The target was the outer-membrane lipoprotein LolB from Halorhodospira halophila.

Target sequence: CALLVPEDEREAQYEAFLEERAELRDWSVAGRAALRAEGEAVSLSLRWEQRGEVYTINLSGPFGAGAVRIEGQPGRVTLRDGAGQSATAQSPEELLAAQTGHQLPVTALRDWIVGRPADGLEVDELSLDRVGRPDRLEQAGWRVDFQGWTDVDGVDLPSRVDLTRGSTQMRVALSGWSRSDD

Starting nanobody, numbered sequentially along the chain: EVQLVESGGGLVQAGGSLRLSCAASGFTFSSSYMGWYRQAPGKQRVVVASINRNGNTFYPDSVKGRFTISRDNAKNTVYLQMNSLKPEDTAVYYCAKLGGLGFGADMHWGQGTQVTVSS

All structures and binding outcomes here came from computational prediction, not from measurement.

The takeaway for F58I was that predicted binding held steady. In the nanobody's CDR2, F58 had rested against the target's helical residues E94, A97 and A98, whereas the smaller isoleucine met target A97 and G101. Elsewhere, polar bonds to target E38 and E40 were lost and a hydrogen bond to target H102 appeared, so gains may have offset losses. The starting design remained the parent sequence.

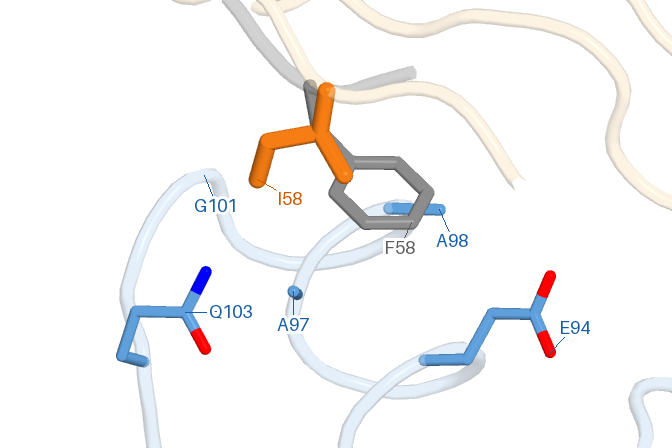
F58I is shown near target E94, A97, A98 and G101, with the old side chain gray, the new one orange and target residues blue. Throughout, dashed lines are the polar contacts of just the one model drawn; some don't hold up in repeat predictions, and the text doesn't count them.

G100Y+G102N was a large loss for predicted binding. In CDR3, G100 had formed a backbone hydrogen bond with target Q99, while G102 had only grazed target V42, L44 and G66. The mutant could not be placed reliably on the target and was dropped. Glycine allows tight turns and close approaches that larger residues may have prevented, but neither mutation could be blamed individually.

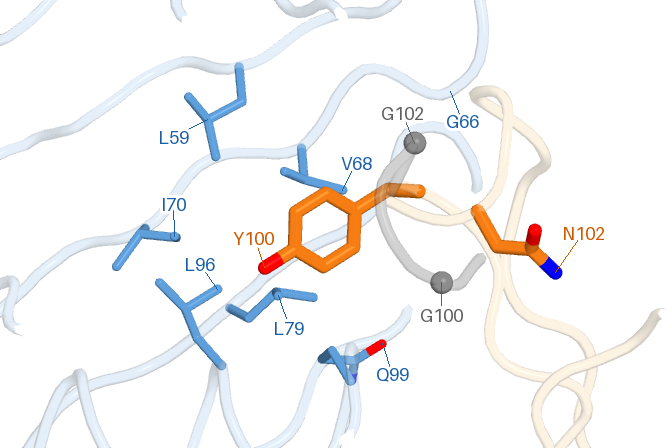
G100Y+G102N is shown near target G66, V68, L79 and Q99, with the old binder laid onto the new pose.

The N56L+L101R mutant showed reduced binding in the prediction. Leucine at CDR2 position 56 could not keep the asparagine's hydrogen bond to target E38. In CDR3, L101 had nestled among target L35, E40, V42, T100 and H102, but arginine retained only E40. A charged side chain probably suited that partly nonpolar site poorly, although either mutation could have caused the decline. Neither was kept.

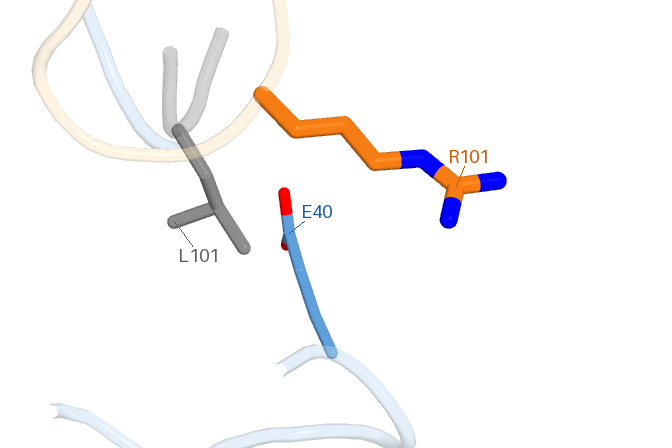
L101R is shown beside target E40, with the old binder laid onto the new pose.

For M107I, the upshot was that modelled binding deteriorated. The flexible CDR3 methionine had lain against L79 and D81 on a target strand. Isoleucine, shorter and branched near the backbone, gave up that packing and made only a backbone hydrogen bond to D81. The salt bridge from binder R53 to target E40 also disappeared, which may have added to the cost. The parent sequence stayed unchanged.

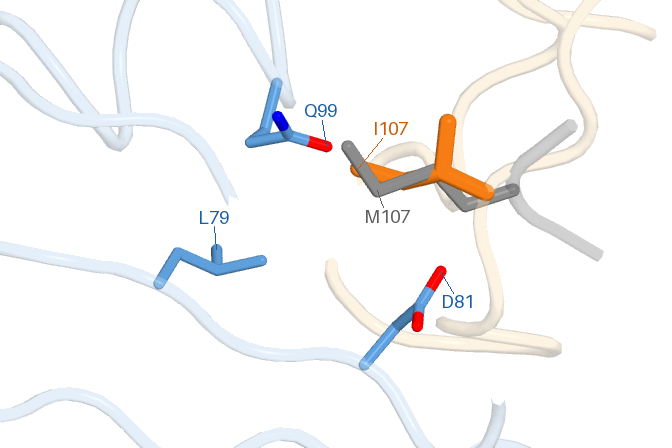
M107I is shown with target L79, D81 and Q99.

Y33D was a loss for computed binding. The CDR1 tyrosine had hydrogen-bonded to target E40 and leaned against both E40 and target T100. With aspartate, the nanobody had no dependable predicted placement. Removing the ring and putting a negative charge near a glutamate was a plausible cause, and Y33 was retained.

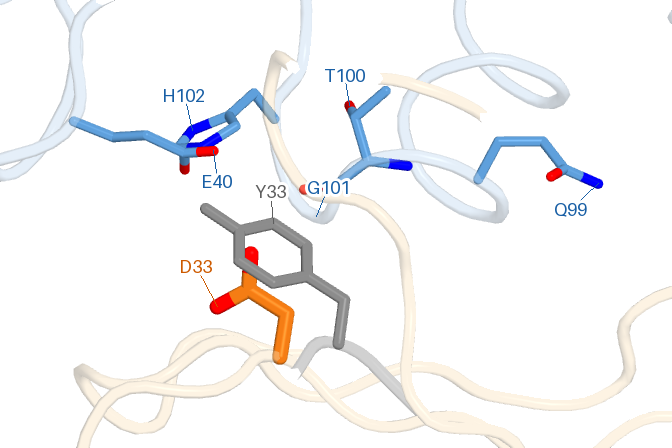
Y33D is shown with target E40, T100 and H102.

The R53H+G99S mutant showed essentially unchanged predicted binding. In CDR2, histidine stayed against target E40 but replaced the arginine's salt bridge with a hydrogen bond. In CDR3, serine hydrogen-bonded to target Q99, which glycine had scarcely reached. With packing both gained and lost elsewhere, this looked like an even trade, and the pair was not carried forward.

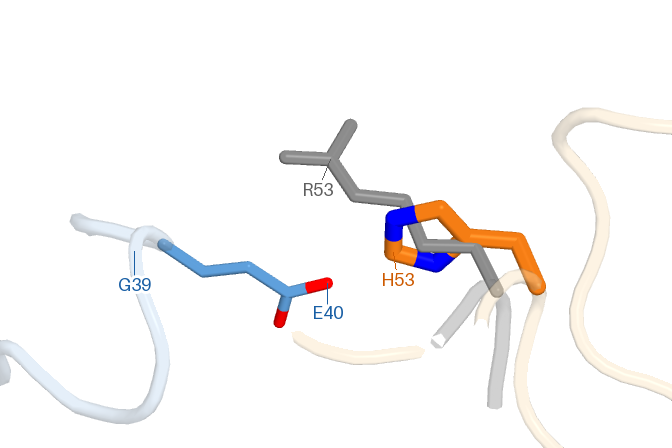
R53H is shown beside target G39 and E40.

The takeaway for N56R was that predicted binding improved. The CDR2 asparagine had offered a hydrogen bond to E38 in a target loop. Arginine lay along that glutamate, formed a salt bridge with it, and hydrogen-bonded to target H102 and the backbone of target G101. Its positive charge and long reach probably let it engage both loops at once. This mutant became the parent sequence.

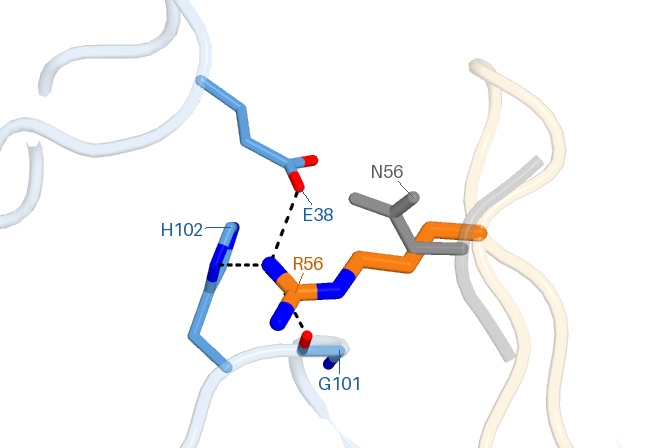
N56R is shown with target E38, G101 and H102.

G104L was a setback for modelled binding. The CDR3 glycine had just brushed target G66 and V68, and leucine pressed against both, along with target L44 and S60. However, binder G100 lost its backbone bond to target Q99, and binder L101 came away from target E40 and V42. The added bulk apparently shifted the loop, buying local contact at its neighbors' expense. The mutation was discarded.

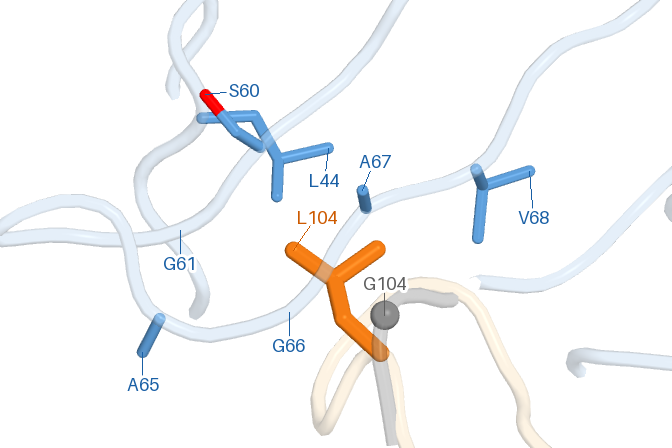
G104L is shown among target L44, S60, G66 and V68.

The F58L mutant showed sharply reduced predicted binding. Leucine at this CDR2 position left target E94 and A98, kept A97, and reached target G101, H102 and Q103. Binder S50 switched its hydrogen bond from the backbone of target A98 to that of A97, and binder R53 lost its salt bridge, suggesting that CDR2 had slipped. Losing the ring could not be the whole explanation, since isoleucine had been tolerated before N56R was present. Side-chain shape or the changed parent sequence may have mattered, and F58 stayed.

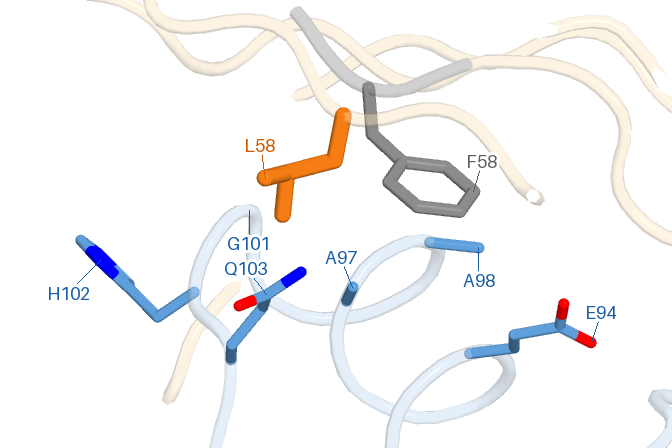
F58L is shown with target E94, A97, A98, G101, H102 and Q103.

For F58W+F103V, the verdict was that computed binding deteriorated. Tryptophan preserved the CDR2 contacts with target E94, A97 and A98. In CDR3, F103 had spanned a largely hydrophobic patch of target L44, L59, V68, L96 and T100, of which valine reached only L44 and L59. Binder L101 also lost some packing. Underfilling the patch seemed the likelier cause, though neither mutation was tested alone, and both were dropped.

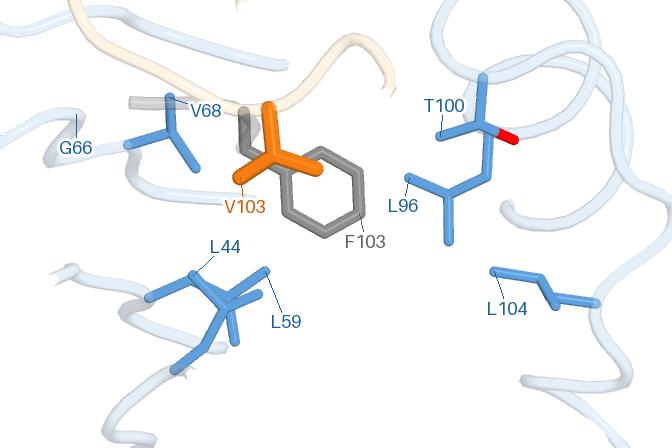
F103V is shown among target L44, L59, V68, L96 and T100.

N52F was a gain for predicted binding. The CDR2 asparagine had made only glancing contact with target E38, whereas phenylalanine covered target A98, Q99, T100 and G101, where the helix gave way to a loop. The broad ring seemed to put an underused position to work, outweighing the loss of the backbone bond between binder G100 and target Q99. N52F joined N56R in the parent sequence.

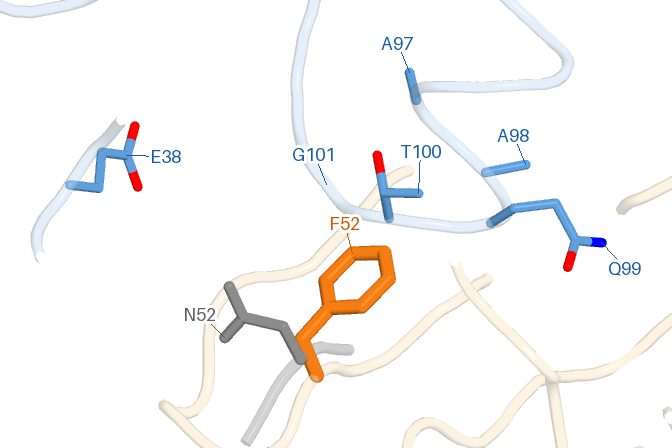
N52F is shown with target E38, A98, Q99, T100 and G101.

The G99L mutant showed about the same modelled binding as the parent sequence. Where the CDR3 glycine had hardly met target Q99, leucine bonded to it through the backbone and touched target V68 and L79. Binder G100 regained its backbone bond to target Q99, while framework R45 lost its own to target T88. The extra nonpolar contact brought no evident net benefit, so G99 remained.

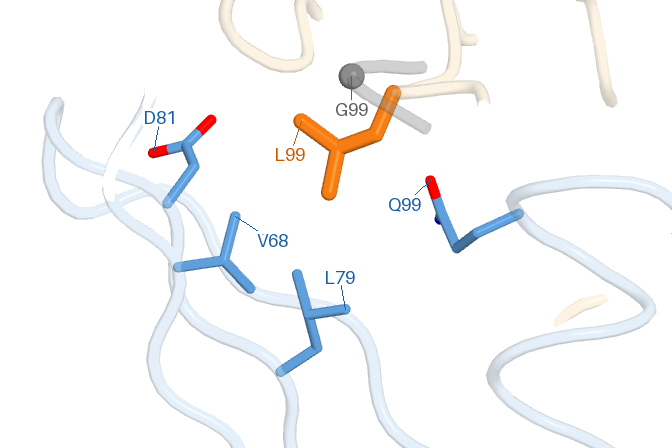
G99L is shown with target V68, L79, D81 and Q99.

The takeaway for G102S+M107I was that predicted binding improved. In CDR3, G102 had lacked any consistent target contact, and serine only skimmed target V42. M107 had lain across target L79, D81, Q85 and S86, with a backbone bond to D81, while isoleucine merely brushed target L79, D81 and Q99. The gains appeared elsewhere: binder Y33 settled against target E40, framework R45 hydrogen-bonded to the backbone of target S86, and framework W109 to target D81. The nanobody may have seated itself differently, since the mutated residues' own contacts did not explain the result. M107I alone had been unfavorable in an earlier parent sequence, so neither mutation could claim the credit. Both were carried forward.

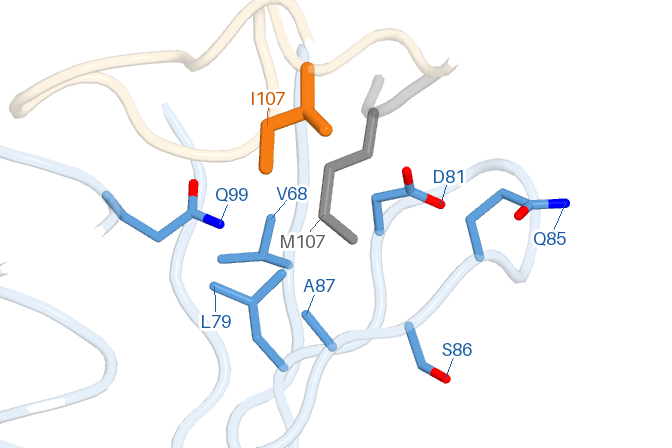
M107I is shown with target L79, D81, Q85, S86 and Q99.

F52Y was a loss for computed binding. Tyrosine at this CDR2 position hydrogen-bonded to the backbone of target A97 and still touched target G101, but surrendered the phenylalanine's packing against target A98 and T100. Binder W109 also lost its bond to target D81. Accommodating the hydroxyl may have pulled the ring from its seat, and the mutation was rejected.

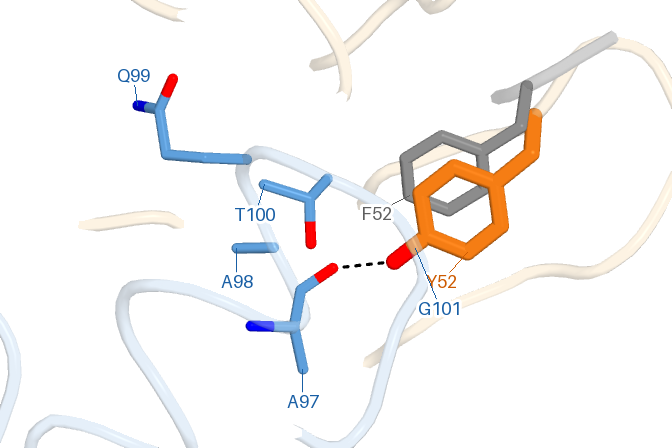
F52Y is shown with target A97, A98, T100 and G101.

The best design overall carried N52F+N56R+G102S+M107I. Its predicted binding was far better than that of the starting nanobody, and its interface was modelled with confidence.

Final sequence: EVQLVESGGGLVQAGGSLRLSCAASGFTFSSSYMGWYRQAPGKQRVVVASIFRNGRTFYPDSVKGRFTISRDNAKNTVYLQMNSLKPEDTAVYYCAKLGGLSFGADIHWGQGTQVTVSS

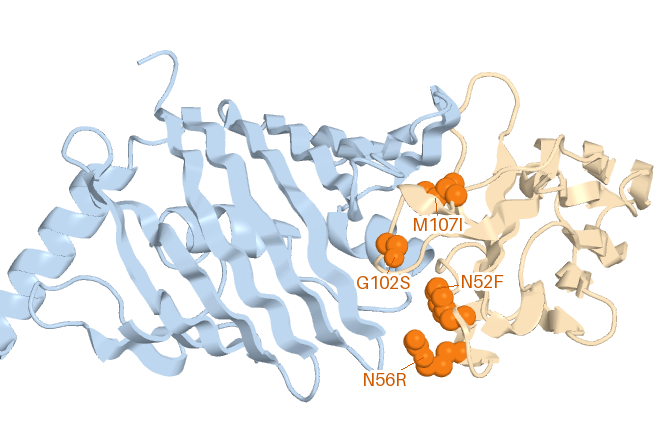
The final complex is shown with the target pale blue, the binder pale orange and the side chains that differ from the start as orange spheres.

Against this target, the predictions favored nonpolar packing combined with polar partners for its acidic residues. In CDR3, that meant a leucine at 101 against target L35 and V42, and a large hydrophobic residue such as F103 against target L44, L59, V68 and L96, although both positions were altered only in double mutants. In CDR2, phenylalanines at 52 and 58 suited the target helix around A98. Target E38 was best served by a long, positive side chain at binder position 56, and target E40 by binder Y33 and an arginine, or perhaps a histidine, at 53. Framework Y37, Q44, R45 and W109 supported the interface along the target strand from Q85 to T88. Serine at binder 102 and isoleucine at 107 were favored as a pair.

Among binder changes, the predictions argued against aspartate at 33, tyrosine at 52, leucine at 58 and a bulky leucine at 104. Less directly, they disfavored a positive charge at 101, a small side chain at 103, and replacing the glycines at 100 and 102 together with tyrosine and asparagine. Added contact alone did not ensure better predicted binding, so each mutation had to be judged by what happened across the whole interface.